# Fitting a nanobody to YchJ

How does a binder hold a surface that is partly oily and partly polar? That was the problem posed by the UPF0225 protein YchJ from Nitrosophilus labii, where aromatic and aliphatic side chains from helices and strands lay beside polar loops and acidic residues.

The target sequence was: MAPDALTLMKSRYCAYATGKVHYIIKTTHPDNSDYTEDTKRWKEDIALFCKNTDFLKLTVLQFIDGKEEAYVTFSAILSSGELKEKSRFLKKDGKWLYVDGEFN

The starting nanobody was: EVQLVESGGGLVQPGGSLRLSCAASGVTGSFIAMGWFRQAPGKGREFVATHEIEGFRYRTNYADSVKGRFTISRDNAGNSVYLQMNSLRAEDTAVYYCLFSRGGFDDDSSEYRYWGQGTQVTVSS

The two are predicted to dock like this:
């Protein structure tokens, strides 16, 4: 259980880099558009992305902490190019969860 | 040098279907974003359908005018993108361009964007 959204974001990056599919699903907020109770296809899609992508560098650009909502802006260098994202996180039942991204 | 090869355009009657294909050559691996844009005669280039990475997963986006009729897909390697166009209408007549990008679509750097030369889709009786 991550103590804040920044720690959660970093842990999810590592999970993608090492193919830890269950961790990605466990740390995704129900408001995320990928969220589904039948997780079979979701797990397969995550695994395929991890297989086809090398995660080369992560740079955290900004962390806006909060009590129930937080944001982390980062730049990630992937085998596919440079991903820039401002990720939004919400606290649900005391746990930080990833919701969605904006600005790329 | 990255080069995009588009195919699958043509003449079709209203209600018909076409499948467009676009393959990137001169590079291996995937892209941050890929998709389809179109330009009708006398109009600007408009967004049709895209895959773009958000939260380390591809998100699919469609223009409202094509939702439910068009389906974008890609191969597992991420260097080819497809557009299945069903229930075609006269207003879908346009030159269709594929776009591949190593940055997000909001990134204005042209160094990240690769455009195809276009394939004509004509929907006519």
């Amino acid at each position: 259980m991550a103590p804040d959204a920044l720690t959660l974001m970093k842990s999810r990056y590592c999970a993608y880099a090492t193919g830890k599919v269950h961790y990605i699903i466990k740390t995704t907020h129900p408001d995320n558009s990928d969220y589904t109770e039948d997780t079979k296809r979701w797990k397969e899609d995550i695994a395929l992305f991890c297989k086809n992508t090398d995660f080369l560098k992560l740079t955290v650009l900004q962390f806006i902490d909060g009590k129930e909502e937080a944001y982390v802006t980062f730049s990630a260098i992937l085998s596919s190019g440079e991903l820039k994202e401002k990720s939004r996180f919400l606290k649900k039942d005391g746990k930080w969860l990833y919701v969605d991204g904006e600005f790329n | 040098e990255v080069q995009l090869v588009e195919s699958g355009g043509g003449l079709v009657q209203p209600g018909g279907s076409l499948r467009l294909s676009c393959a990137a050559s001169g590079v291996t691996g995937s892209f941050i974003a890929m998709g389809w844009f179109r330009q009708a005669p006398g109009k600007g280039r408009e967004f049709v359908a895209t895959h773009e990475i958000e939260g380390f997963r591809y998100r699919t986006n469609y223009a409202d005018s094509v939702k439910g009729r068009f389906t974008i897909s890609r191969d597992n390697a991420g260097n080819s993108v497809y557009l299945q166009m069903n229930s075609l209408r006269a207003e879908d007549t346009a030159v269709y361009y594929c776009l591949f990008s190593r940055g997000g679509f909001d990134d204005d750097s042209s160094e990240y964007r690769y455009w195809g030369q276009g394939t004509q889709v004509t929907v006519s009786s």

All structures and outcomes here were computed, not measured. Numbering runs sequentially along each chain, not by an antibody scheme.

At the start, the binder's CDR2 faced the target's oily patch, with a salt bridge from binder R57 to target D34. CDR1 and CDR3 met the stretch around target S80 and E82.

## 1. G55L

The predicted effect of our first mutation, G55L, was strongly unfavorable for binding. This CDR2 glycine had only grazed target Y16 and E85, and with leucine the binder found no reliable pose. Glycine takes little room and allows unusual backbone angles, and either property may have mattered.

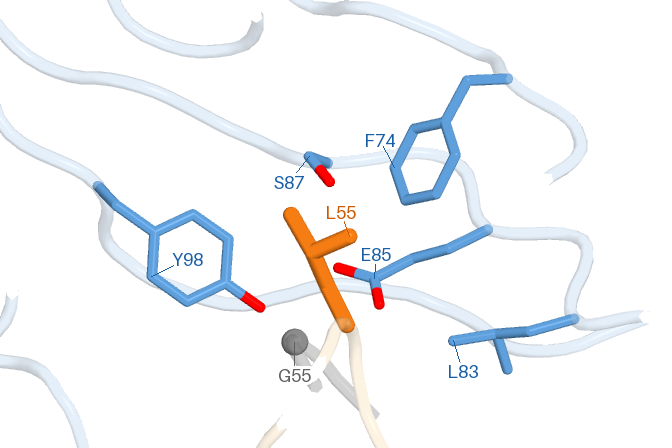
G55L near target L83 and E85, with the old side chain in gray, the new one in orange and target residues in blue. Here and below, any dashes link polar atoms that lie close in one sampled model; the text goes by what most predictions agree on, which may be fewer bonds.

## 2. S30N

We dropped the S30N variant, which was predicted to bind worse. In CDR1, the serine had brushed target S79 and S80. Asparagine left the placement uncertain, perhaps because a larger polar group fitted poorly beside that loop.

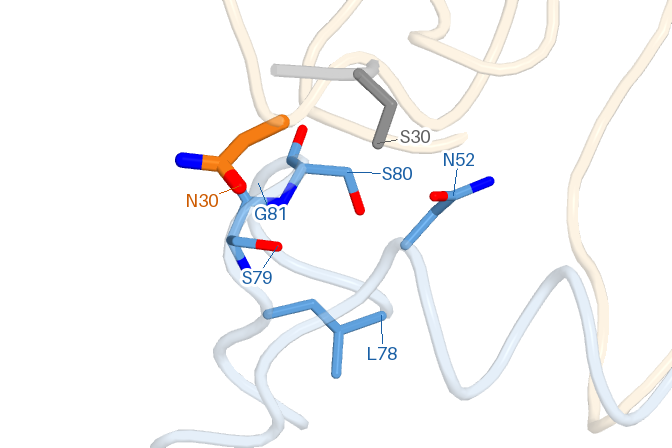
S30N, laid onto the earlier design's pose, near target S79 and S80.

## 3. E54D

The E54D variant probably bound far worse, according to the prediction. This CDR2 glutamate had made no consistent contact with the target, yet shortening it by one carbon, with the charge intact, left no dependable pose. The contacts did not explain why.

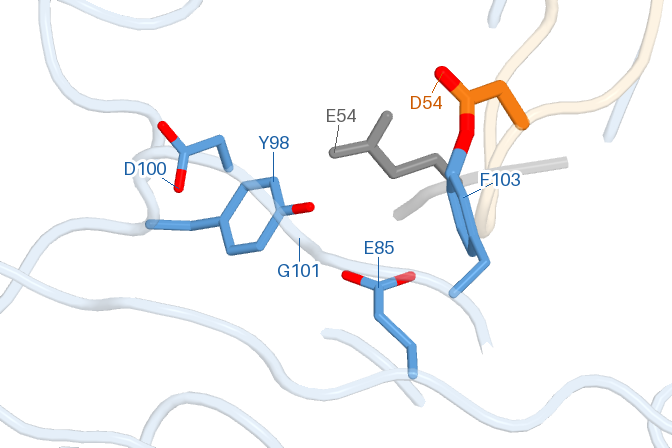
E54D with target E85, D100 and F103.

## 4. I32A

For I32A, the computed effect on binding was unfavorable. The CDR1 isoleucine had lain against target S80, G81 and E82, with a hydrogen bond between its backbone and that of S80. Alanine gave no settled pose. It could offer the same backbone groups, so the missing bulk was the likelier cause.

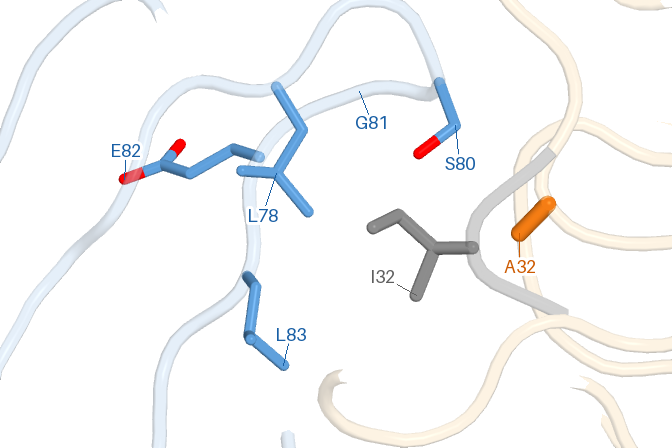
I32A beside target S80, G81 and E82.

## 5. F56A

F56A was discarded, with binding predicted to be far weaker. The binder's F56, in CDR2, had nestled among target Y13, Y16, F49, F55, F74, A76, L78 and L83. With alanine, no convincing complex formed. A methyl group could hardly fill that hydrophobic pocket, which suggested that the ring was an anchor.

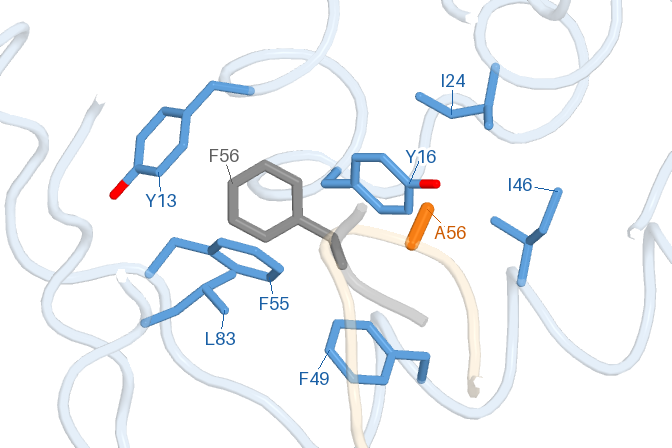
F56A, laid onto the earlier design's pose, with target Y13, Y16, F49, F55 and L83.

## 6. F31V

The prediction for F31V was that it probably bound worse. This CDR1 phenylalanine had only skimmed target S80, but the valine variant could not be placed with confidence. The ring may have supported its own loop, since so light a contact explained little.

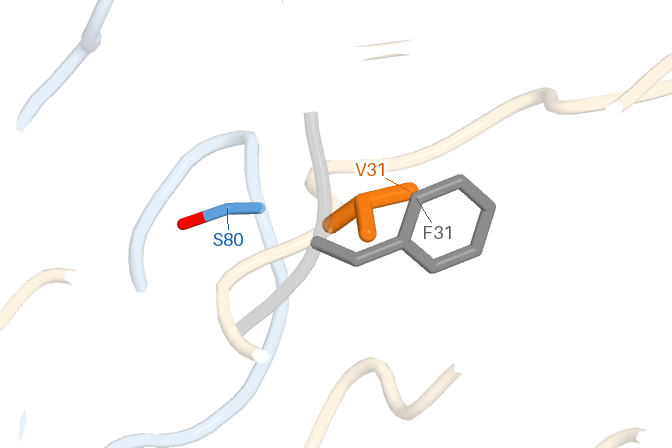
F31V, laid onto the earlier design's pose, near target S80.

## 7. I32F, R102K and G104S

Together, I32F in CDR1 and R102K and G104S in CDR3 had a favorable predicted effect, and the variant became the best design so far.

Binder F32 kept the backbone hydrogen bond to target S80 and the packing against S80 and G81, though not E82. Binder K102 lost the arginine's backbone bond to target E82 and merely brushed S80 and G81. Binder S104 made no lasting contact, where glycine had grazed target E82 and N104. These contacts did not account for the gain, and no single mutation could take the credit.

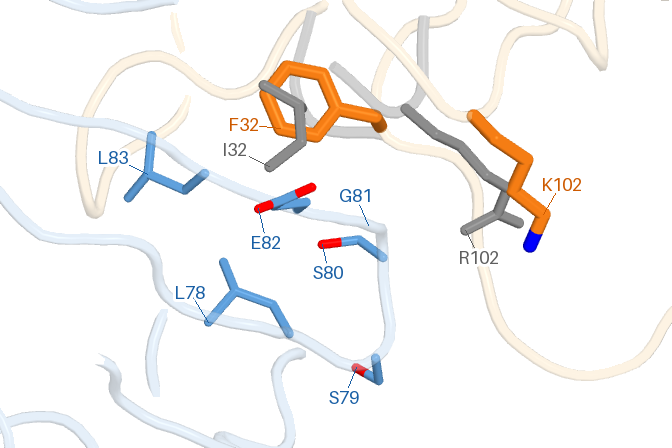
I32F and R102K along target S79, S80, G81 and E82.

## 8. F31T, F32K and F56G

The variant carrying F31T, F32K and F56G was set aside, with far poorer modelled binding. It gave up the rings beside target S80 and G81 as well as the one in the hydrophobic pocket, and no reliable pose remained. Round 5 suggested that emptying the pocket could have been enough, but the mutations were not separated here.

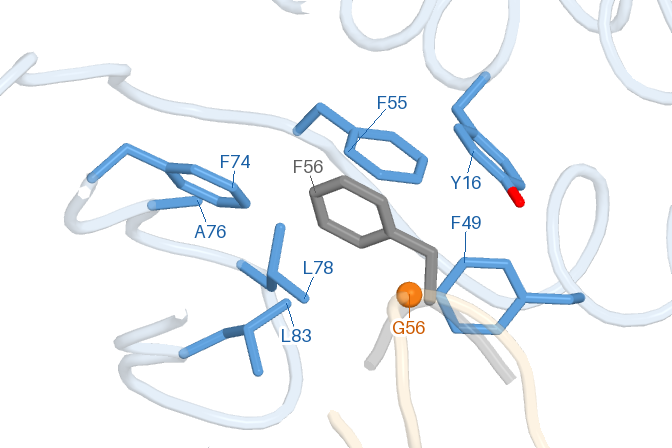
F56G amid target Y16, F49, F55, F74 and L83.

## 9. Y58W

The Y58W variant was expected to bind about equally well, and we kept tyrosine. In the best design so far, this CDR2 residue packed against target L48 and F49 and hydrogen-bonded to N52. Tryptophan preserved the packing but lost that bond. The pose shifted: binder F31 made a backbone hydrogen bond to target N52, binder F32 reached target S79, and framework R74 formed a salt bridge with target D45. These gains may have offset the loss.

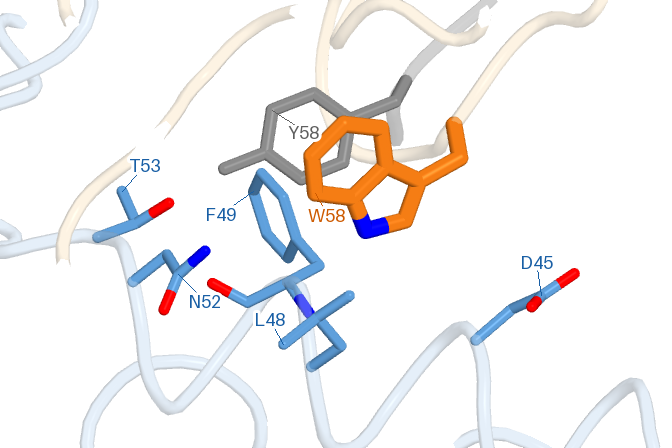
Y58W beside target L48, F49 and N52.

## 10. Y58M

For Y58M, the predicted effect on binding was strongly unfavorable. Tyrosine's contacts with target L48, F49 and N52 gave way to an uncertain pose. Methionine is hydrophobic but flexible, and it apparently could not replace a broad, flat ring against this helix.

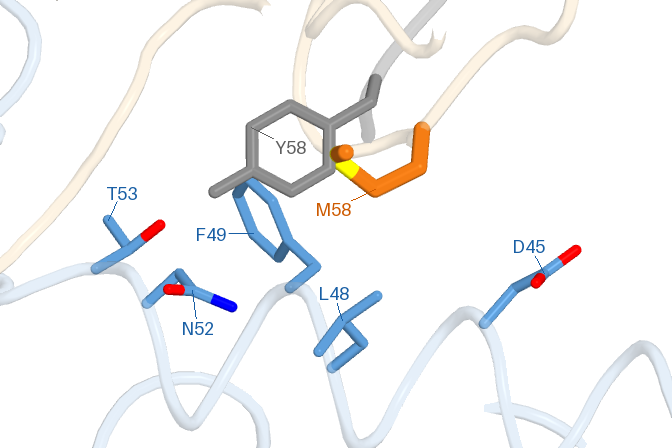
Y58M with target L48, F49 and N52.

## 11. Y58A

We discarded Y58A, whose computed binding was far weaker. Alanine removed both the ring that covered target L48 and F49 and the hydroxyl available to N52, and the binder did not settle. Since only tryptophan had matched tyrosine, the aromatic surface seemed to be the essential part.

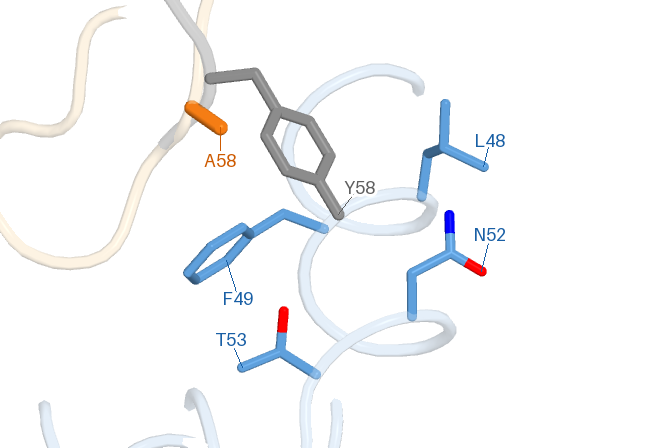
Y58A near target L48, F49 and N52.

## 12. I53T, F56L and K102L

With I53T, F56L and K102L, the nanobody probably bound far worse, by the prediction. Binder I53, in CDR2, had rested on target F49, binder F56 had filled the pocket, and binder K102 had lightly touched target S80 and G81. No trustworthy pose emerged. A more polar threonine and a smaller pocket residue could both have weakened hydrophobic packing, though the blame could not be divided.

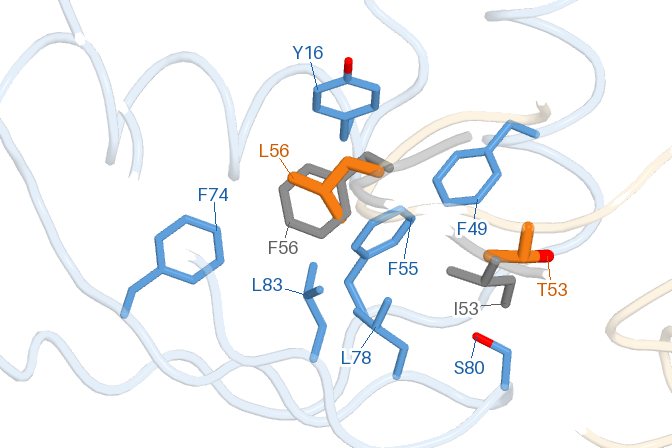
F56L and I53T with target Y16, F49, F55 and L83.

## 13. S30G

S30G had a favorable computed effect on binding and joined the best design so far. Serine had brushed target S79 and S80, whereas glycine brushed only S80, and nearby binder F32 now packed against target L83. Given the result with asparagine, less bulk here plausibly let CDR1 settle more snugly.

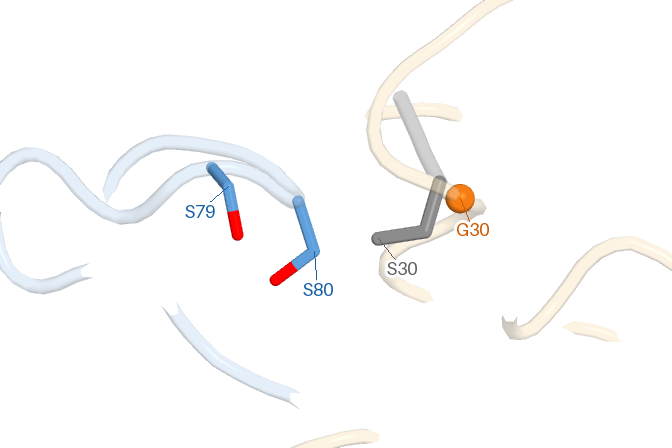
S30G beside target S79 and S80.

## 14. G103P

G103P was a keeper, predicted to bind better, and we carried it forward. This CDR3 glycine had made no persistent contact, but proline formed a backbone hydrogen bond with the backbone of target E82. Binder K102 now packed against target S80, and binder F105 both packed against target E82 and bonded to it through its backbone. Proline restricts the chain, so it may have held CDR3 in a shape suited to this strand.

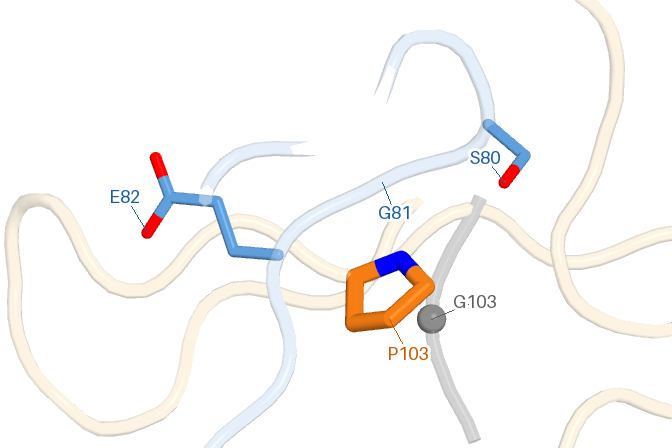
G103P alongside target S80, G81 and E82.

## 15. E54R

The E54R variant probably bound far worse, as modelled. By now the binder's E54 packed against target F103, and arginine did too. Elsewhere, binder F32 gained packing on target E82 and binder R57 a salt bridge to target D45. However, binder G29 and F32 lost their backbone bonds to target S80, and binder K102 lost its bond to the backbone of target S79.

The cost seemed to lie in that distant loop. With aspartate also disfavored, negative charge alone could not explain the preference for glutamate.

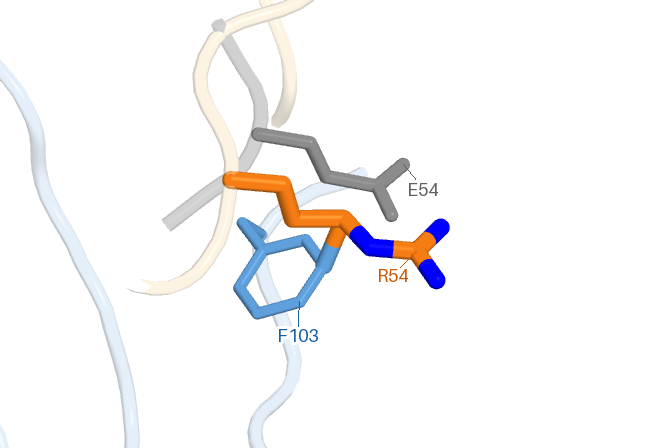
E54R beside target F103.

## 16. G55Y

The predicted effect of G55Y on binding was strongly unfavorable. The binder's glycine now lay in light contact with target F49, L83, E85 and F103, and tyrosine left no credible pose. As with leucine, there may have been no room for a side chain.

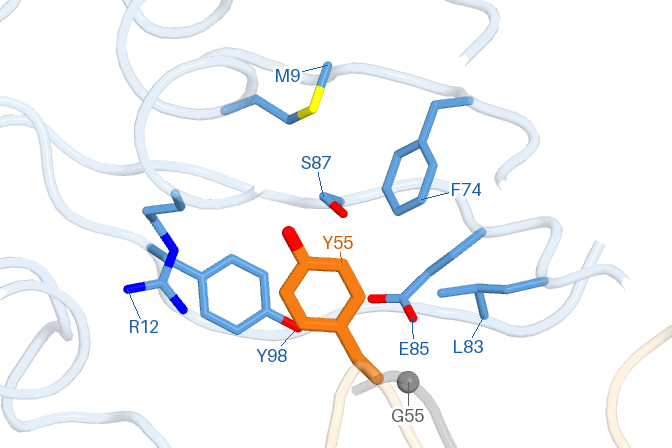
G55Y with target F74, L83, E85 and Y98.

## 17. G55P

We dropped G55P, which was expected to bind far worse. The glycine's light contacts with target F49, L83, E85 and F103 again gave way to an unresolved pose. Leucine, tyrosine and proline all added bulk and limited the backbone, so glycine may have been what let neighboring binder F56 reach its pocket.

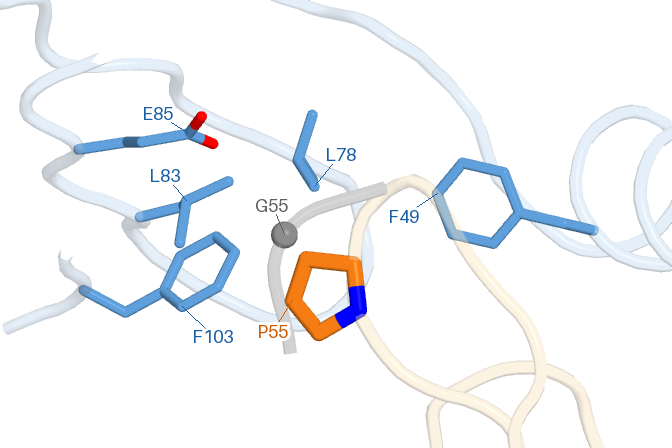
G55P near target F49, L83, E85 and F103.

## What this target wants

The best design overall came from round 14 and carried S30G, I32F, R102K, G103P and G104S. It was predicted to bind far better than the start, with moderate confidence in the modelled interface.

Its sequence was: EVQLVESGGGLVQPGGSLRLSCAASGVTGGFFAMGWFRQAPGKGREFVATHEIEGFRYRTNYADSVKGRFTISRDNAGNSVYLQMNSLRAEDTAVYYCLFSKPSFDDDSSEYRYWGQGTQVTVSS

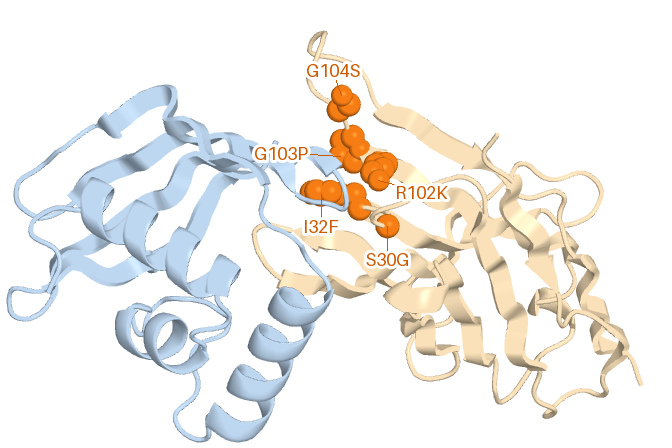
The whole final complex, with the target in pale blue, the binder in pale orange and side chains that differ from the start as orange spheres.

In CDR2, the predictions favored phenylalanine at binder position 56 for the hydrophobic pocket, glycine at 55, glutamate at 54, and an aromatic ring at 58 against target L48 and F49. Binder I53 added packing on target F49, and binder R57 and R59 paired with target D34, though none of these was tested alone.

Along target S79 to E82, the predictions favored backbone hydrogen bonding, supported by glycine at binder position 30, bulky hydrophobic residues at 31 and 32, and proline at 103, with binder F105 packed against the strand. They argued against shrinking the aromatic side chains, adding bulk at 30 or 55, or replacing E54, even with something as similar as aspartate.